Client: Which surface of the target does this nanobody cover?

Consultant: It covers a patch of thioredoxin where helices meet strands, with hydrophobic side chains bordered by polar and charged ones. Every structure and outcome we discuss is computed, and none is measured in an assay.

Client: The target sequence is: MSSTVELTKENFDQTVTENEFVLIDFWASWCGPCRQFAPVYEKAAEENPDLVFGKIDTEAQPELAQAFGIQSIPTLMIVRDQVAVFAQPGALPEAALTDVIGQARKLDMDEVRKSVAEQQAQQGE

The starting nanobody is: QLQLVESGGGLVQAGGSMRLSCAASRNIASDLVGWHRQAPGKQRELVAKIFLRMGYYADSVKGRFTISRDNTKNTVYLQMNSLKVEDTAVYYCAAYKLSTDEEYWGQGTQVTVSS

A model of the two together, with the target as the first chain:
């Protein structure tokens, strides 16, 4: 199985609904910082085989990138239980990516889901 | 085919609250679902959209409106608070299925905000 998965509008639903922890690298071939980030991301994928490391080519999948609300590349997003728990524009150095992954693993997803539901209800007040 | 039925509209005083519902005839958990509105004499505009569990809002409604979903009921909601006369419009639910590139619209529900 490859270390990273190409995400398309045809497979995104299955990927994010069947996996509780999905990282997404939004990139394009013309984007220099995206190319600099790619080996960092690929190494993290090899080191974390229990997590899904997806890539969205924003030139090939503009509708999917737009659905995720992407305004700039590279952007790293972490989706846990269909909630974006992290989204950061810019290429991350290896240490920062490792730290973000570690923090994301420590999240209490029951608390995250509760917080999102409460925040939506509070905005509706 | 997908049918979308909006409900919950009506008359409300400025400053009040109202919740719109969009019931779908099939599972829409992975669809991009949006609420749009059209005031008399104006073009239809996006108000809010939800993709998976992530909501996005027009600047004019941020902090006042909340989009949410209940996938067990195939329903998407728009909670509208601190309503203004300017929010008066017909509100439409739309669903876009990315894998088939198909877009569906409801018939709309009138929201009237009186001063």
């Amino acid at each position: 199985m490859s270390s990273t998965v190409e995400l398309t509008k045809e497979n995104f639903d299955q990927t994010v609904t069947e996996n509780e922890f999905v990282l997404i690298d939004f990139w394009a071939s013309w984007c220099g910082p995206c190319r600099q980030f790619a080996p960092v991301y690929e190494k993290a994928a090899e080191e974390n085989p229990d997590l899904v490391f997806g890539k969205i080519d924003t030139e090939a999948q503009p509708e999917l990138a737009q659905a995720f609300g992407i305004q700039s590349i590279p952007t790293l997003m972490i989706v846990r239980d269909q909630v974006a728990v992290f989204a950061q524009p810019g290429a991350l150095p290896e240490a920062a990516l490792t730290d973000v992954i570690g923090q994301a693993r420590k999240l209490d997803m029951d608390e995250v889901r509760k917080s999102v539901a409460e925040q939506q209800a509070q905005q509706g007040e | 085919q997908l049918q979308l039925v909006e409900s919950g509209g009506g008359l409300v005083q400025a400053g009040g609250s109202m919740r719109l519902s969009c019931a779908a005839s099939r599972n829409i958990a992975s669809d991009l679902v949006g609420w749009h509105r059209q005031a008399p004499g104006k073009q239809r505009e996006l108000v809010a959209k939800i993709f998976l569990r992530m909501g996005y809002y027009a600047d004019s409604v941020k902090g006042r409106f909340t989009i949410s979903r209940d996938n067990t009921k195939n329903t998407v909601y728009l909670q509208m608070n601190s309503l203004k006369v300017e929010d008066t419009a017909v509100y439409y639910c739309a669903a876009y299925k990315l894998s088939t590139d198909e877009e569906y619209w409801g018939q709309g529900t009138q929201v009237t905000v009186s001063s």

Numbering runs sequentially along each chain, without an antibody scheme. What does Arg53Asn do in CDR2?

Consultant: Arg53 lies against target Gln82 and Val83, with a backbone-to-backbone hydrogen bond to Gln82. The replacement is expected to help, and this candidate becomes the current lead. The pose shifts, and Asn53 touches target Val83 and Ala84, hydrogen bonding to the Ala84 backbone. A short amide probably suits this strand.

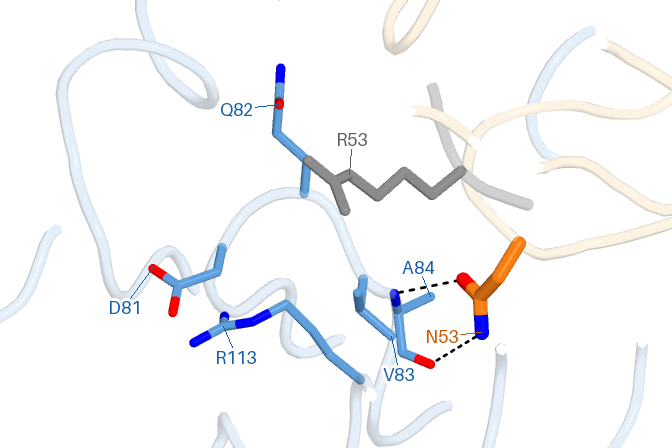
Arg53Asn near target Gln82, Val83 and Ala84, with the old side chain gray, the new one orange and target residues blue. The close-ups each come from a single predicted structure, whose polar contacts are dashed; the text follows the consensus of the predictions, so the two can differ.

Client: And Asp101Glu in CDR3?

Consultant: Asp101 forms a salt bridge with target Lys9. The candidate scores about level with the current lead, so Asp101 stays. Glutamate keeps the bridge but sits near the like charge of target Glu63, so its extra reach seems to offer nothing.

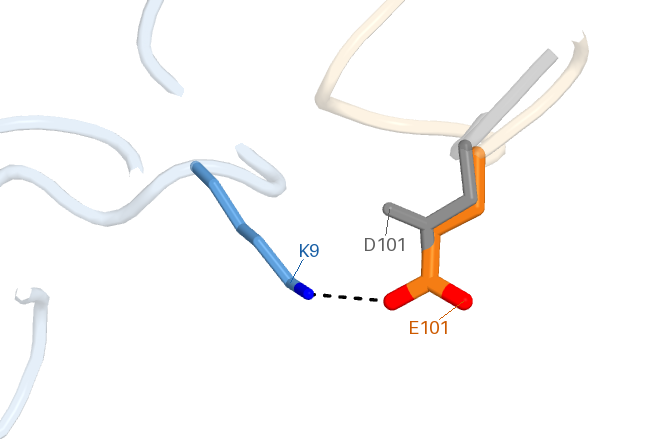
Asp101Glu beside target Lys9.

Client: What about Ser30Leu in CDR1?

Consultant: Ser30 hydrogen bonds to target Asp13 and Gln82. Leucine is expected to enhance affinity greatly and joins the current lead. It gives up those bonds but touches both residues and target Val16, suggesting that covering this hydrophobic spot is worth more.

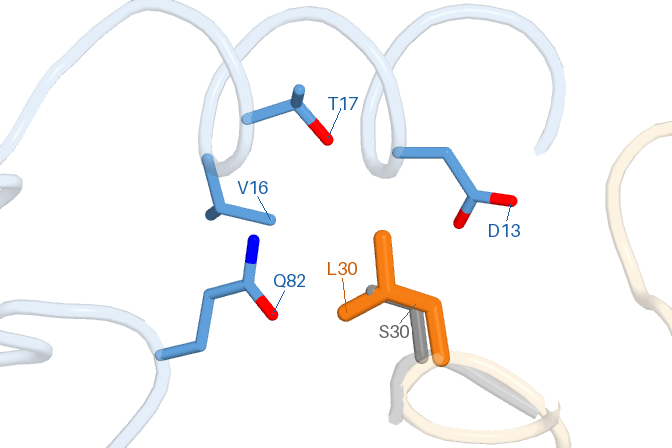
Ser30Leu among target Asp13, Val16, Thr17 and Gln82.

Client: How does Phe51Ser + Leu52Trp fare in CDR2?

Consultant: Phe51 rests against target Phe12, Ala67 and Phe68, and Leu52 against target Phe68 and Val79. The pair scores far below the current lead, with no reliable bound structure. Losing an aromatic ring or crowding in tryptophan could each be responsible.

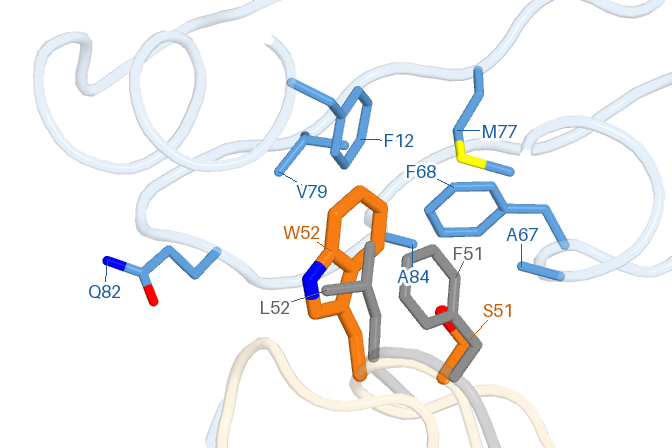
Phe51Ser + Leu52Trp near target Phe12, Ala67, Phe68 and Val79.

Client: What happens with Leu98Phe in CDR3?

Consultant: Leu98 touches target Lys9, Glu63 and Leu64. Predicted affinity is essentially unchanged, so the current lead stands. The ring also reaches target Ala67, but binder Asp101 loses its salt bridge to target Lys9, and the two effects may cancel.

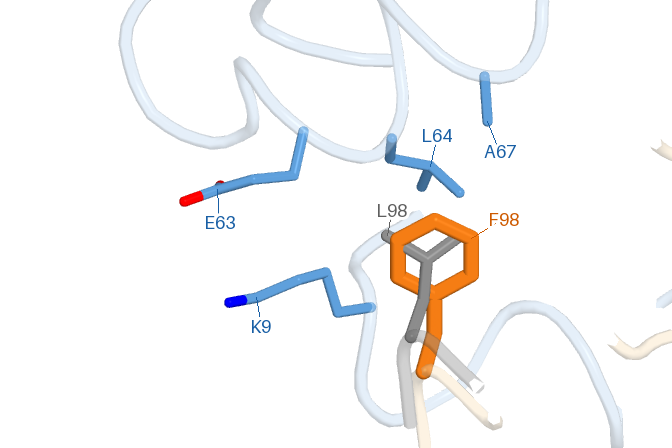
Leu98Phe beside target Lys9, Glu63, Leu64 and Ala67.

Client: And Leu30Arg?

Consultant: Leu30 covers target Asp13, Val16 and Gln82. Arginine is expected to hurt, so leucine stays. Arg30 gains a salt bridge to target Asp13 and hydrogen bonds to Thr17 and Gln82, but leaves Val16. Polar bonds compete with water and may not repay that loss.

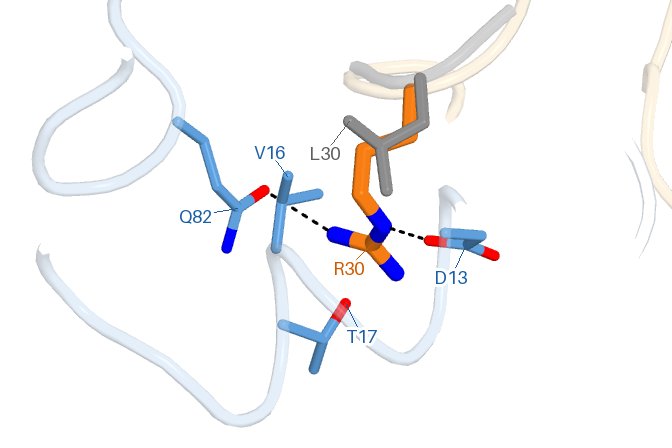
Leu30Arg near target Asp13, Val16, Thr17 and Gln82.

Client: What about Leu52Asn + Tyr56Ile, both in CDR2?

Consultant: Leu52 meets target Phe68 and Val79, while Tyr56 touches target Phe68 and Gly69 and bonds to the Phe68 backbone. This candidate is expected to reduce affinity sharply and is set aside. Its placement is uncertain. A polar amide among hydrophobic residues could be costly, as could losing tyrosine's hydrogen bond.

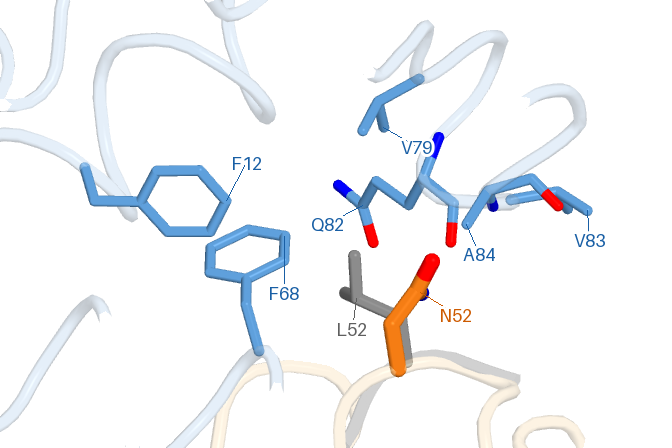
Leu52Asn overlaid on the earlier design's pose, near target Phe12, Phe68 and Val79.

Client: And Leu52Phe + Tyr56Leu?

Consultant: The same contacts around target Phe68 are at stake. This pair scores below the current lead. Phe52 touches target Phe12, Phe68 and Gln82, while Leu56 reaches only target Gly69, without a hydrogen bond. Binder Leu30, Phe51 and Asn53 lose target Val16, Phe12 and Val83 respectively, so the pair may disturb its neighbours' fit.

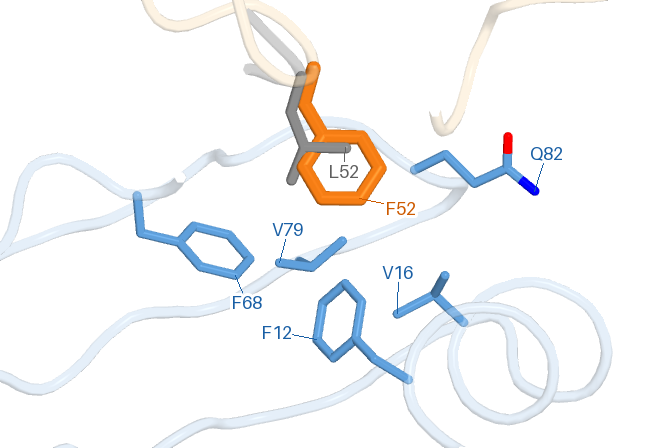
Leu52Phe among target Phe12, Phe68, Val79 and Gln82.

Client: What does Asn53Leu do?

Consultant: Asn53 sits against target Val83 and Ala84, bonding to the latter's backbone. Leucine is expected to hurt badly, so asparagine stays. No dependable pose emerges, but leucine's side chain cannot make that hydrogen bond, which is a plausible cause.

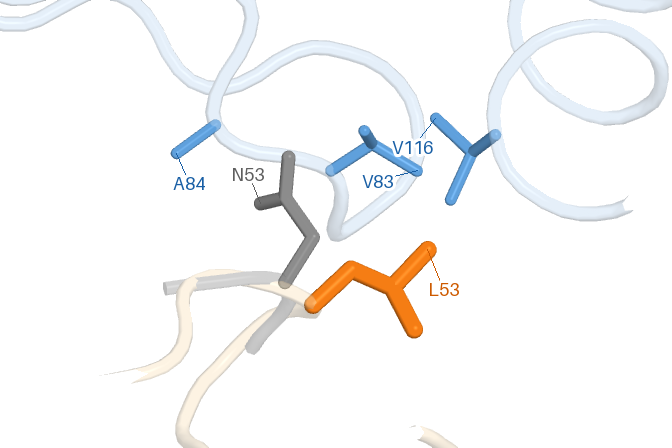
Asn53Leu near target Val83, Ala84 and Val116.

Client: How about Tyr56Gln + Leu98Phe?

Consultant: Tyr56 bonds to the backbone of target Phe68, and Leu98 touches target Lys9, Glu63 and Leu64. The candidate scores above the current lead and takes its place. Gln56 hydrogen bonds to target Gln66 and the backbones of Gln66 and Ala67. Binder Phe98 and Leu32 both gain target Ala67, and binder Phe51 gains target Leu64, although the salt bridge from binder Asp101 goes. Since Leu98Phe alone is neutral, the gain probably comes from glutamine, by itself or together with the ring.

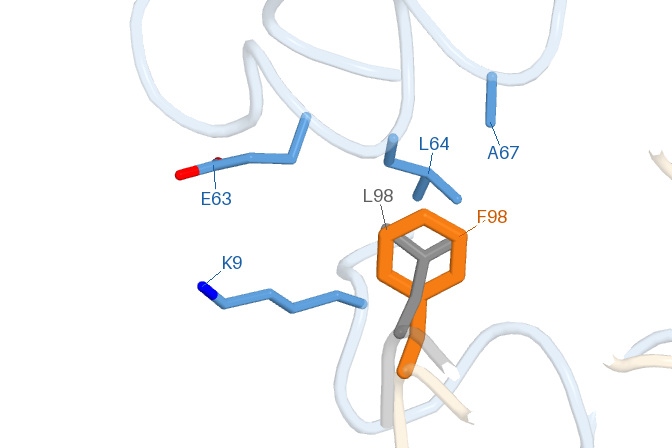
Leu98Phe with target Lys9, Glu63, Leu64 and Ala67.

Client: What follows from Leu30Thr + Gln56His?

Consultant: Leu30 covers target Asp13, Val16 and Gln82, and Gln56 bonds to target Gln66 and Ala67. Together the replacements are expected to reduce affinity, and neither is kept. Thr30 retains only target Asp13, and His56 finds no lasting partner. Either loss may outweigh the new contacts between binder Ser99 and target Lys9 and Glu10.

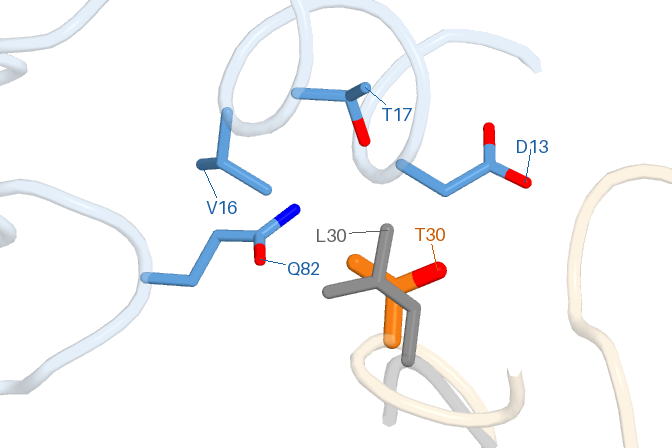
Leu30Thr beside target Asp13, Val16, Thr17 and Gln82.

Client: And Phe98Tyr?

Consultant: Phe98 lies against target Lys9, Glu63, Leu64 and Ala67. Tyrosine scores below it and is dropped. It keeps those contacts and bonds to the backbone of target Glu63, while binder Leu32 loses target Ala67. The contacts give no clear explanation, though partly burying a hydroxyl may carry a cost.

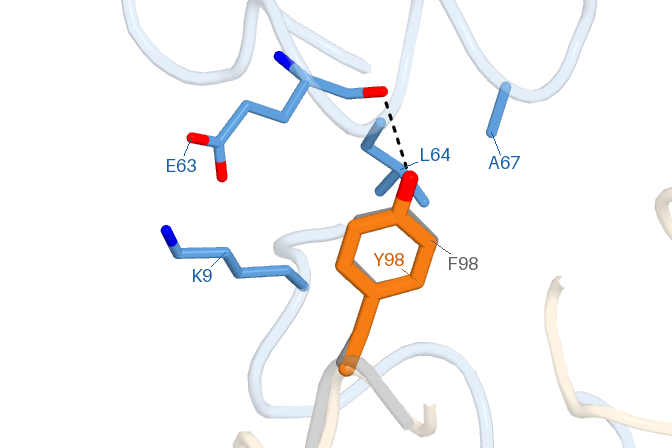
Phe98Tyr near target Lys9, Glu63, Leu64 and Ala67.

Client: What about Phe51His + Asn53Leu?

Consultant: Phe51 now nestles among target Phe12, Leu64, Ala67 and Phe68, and Asn53 bonds to target Ala84. The candidate scores far below the current lead and cannot be placed reliably. Asn53Leu alone is already very unfavorable, so histidine's share is unknown.

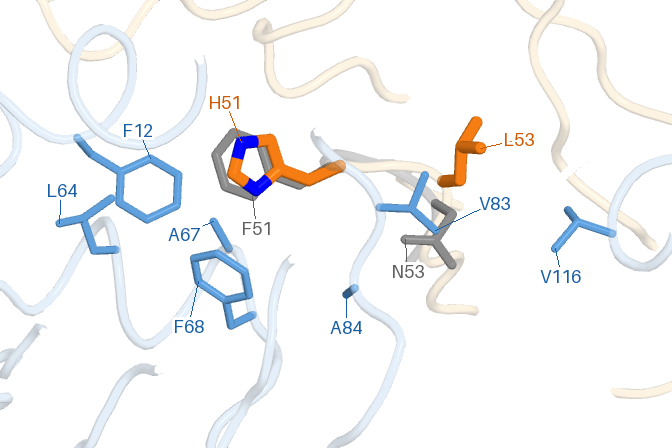
Phe51His + Asn53Leu near target Phe12, Phe68, Val83 and Ala84.

Client: How does Leu30Lys compare?

Consultant: Leu30 still touches target Asp13, Val16 and Gln82. Lysine is expected to hurt, leaving the current lead unchanged. It hydrogen bonds to target Thr17 but misses Val16, as serine, arginine and threonine do, which again suggests that this hydrophobic contact matters.

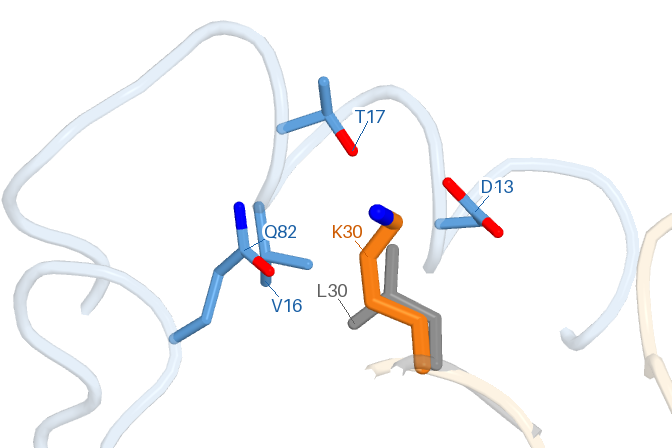
Leu30Lys among target Asp13, Val16, Thr17 and Gln82.

Client: And Phe98Asp?

Consultant: The ring spans target Lys9, Glu63, Leu64 and Ala67. Aspartate is expected to reduce affinity severely and is not kept. Without a trustworthy pose, I can only infer that it removes hydrophobic surface and brings negative charge toward target Glu63.

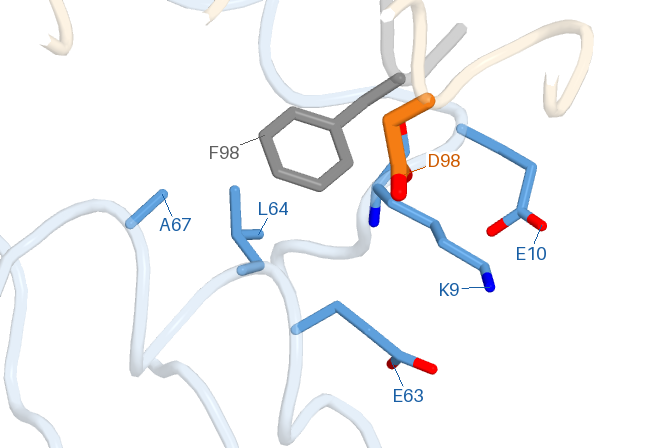
Phe98Asp overlaid on the earlier design's pose, near target Lys9, Glu63 and Leu64.

Client: What does Leu32His do in CDR1?

Consultant: Leu32 touches target Ala67. This candidate scores far below the current lead. Histidine still reaches Ala67, but binder Phe51 loses target Leu64, and binder Lys97 loses its salt bridge to target Asp13. Despite some new contacts elsewhere, the polar ring may unsettle the neighbouring loops.

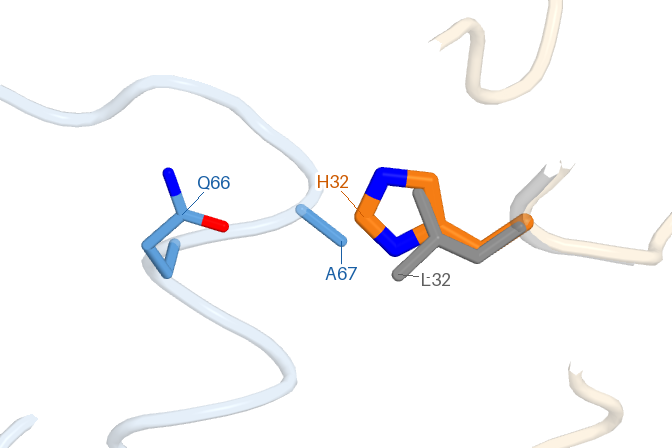
Leu32His beside target Gln66 and Ala67.

Client: What about Met54Tyr + Ser99Asn, in CDR2 and CDR3?

Consultant: Met54 fits against target Phe68, Met77 and Ala84, while Ser99 only grazes target Lys9, Glu10 and Asp13. The pair is expected to hurt greatly and is set aside. No convincing complex is predicted. A rigid ring may not fit where flexible methionine does, but neither replacement is isolated.

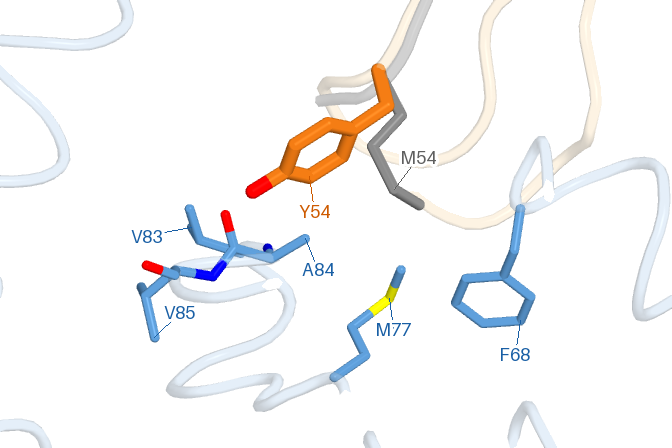
Met54Tyr overlaid on the earlier design's pose, near target Phe68, Met77 and Ala84.

Client: And Phe98Thr?

Consultant: Phe98 contacts target Lys9, Glu63, Leu64 and Ala67. Threonine scores far below it, so phenylalanine stays. The binding geometry is unresolved, but a small polar side chain probably cannot cover the surface that leucine or phenylalanine does.

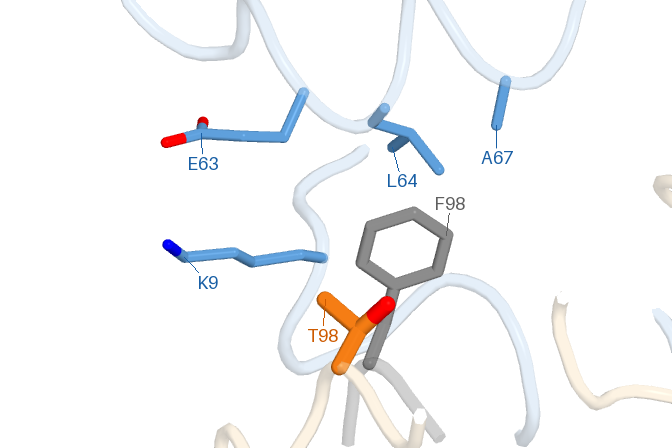
Phe98Thr overlaid on the earlier design's pose, near target Lys9, Glu63, Leu64 and Ala67.

Client: Which candidate is best overall?

Consultant: The one carrying Ser30Leu + Arg53Asn + Tyr56Gln + Leu98Phe. It scores far above the start, and its interface is predicted with confidence. Its sequence is: QLQLVESGGGLVQAGGSMRLSCAASRNIALDLVGWHRQAPGKQRELVAKIFLNMGQYADSVKGRFTISRDNTKNTVYLQMNSLKVEDTAVYYCAAYKFSTDEEYWGQGTQVTVSS

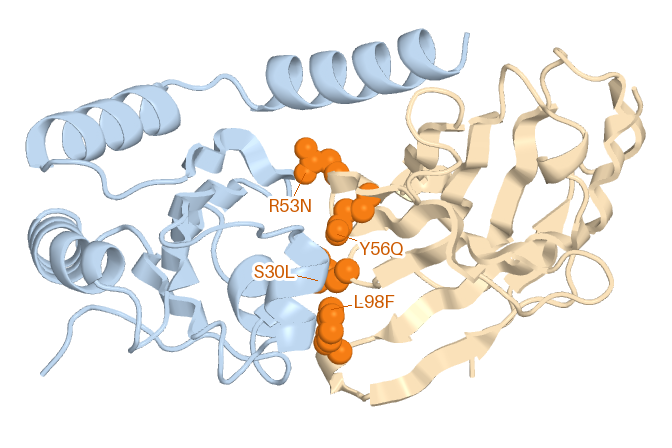
The final complex, with the target pale blue, the binder pale orange and side chains that differ from the start as orange spheres.

Client: So what does this target want from a binder?

Consultant: The predictions favor a hydrophobic centre, with binder Phe51, Leu52 and Met54 covering target Phe12, Leu64, Phe68, Met77 and Val79, although those binder positions change only in paired replacements. Around it, they favor binder Leu30 reaching target Val16, Leu32 against target Ala67, and a large nonpolar side chain at 98, phenylalanine or leucine, over target Leu64.

They favor amides where the target offers its backbone: Asn53 for target Ala84, and Gln56 for target Gln66 and Ala67. They disfavor small polar or positively charged residues at binder position 30, histidine at 32, leucine at 53, and a hydroxyl or negative charge at 98. In these models, an added hydrogen bond or salt bridge tends to be a poor trade when it costs a hydrophobic contact.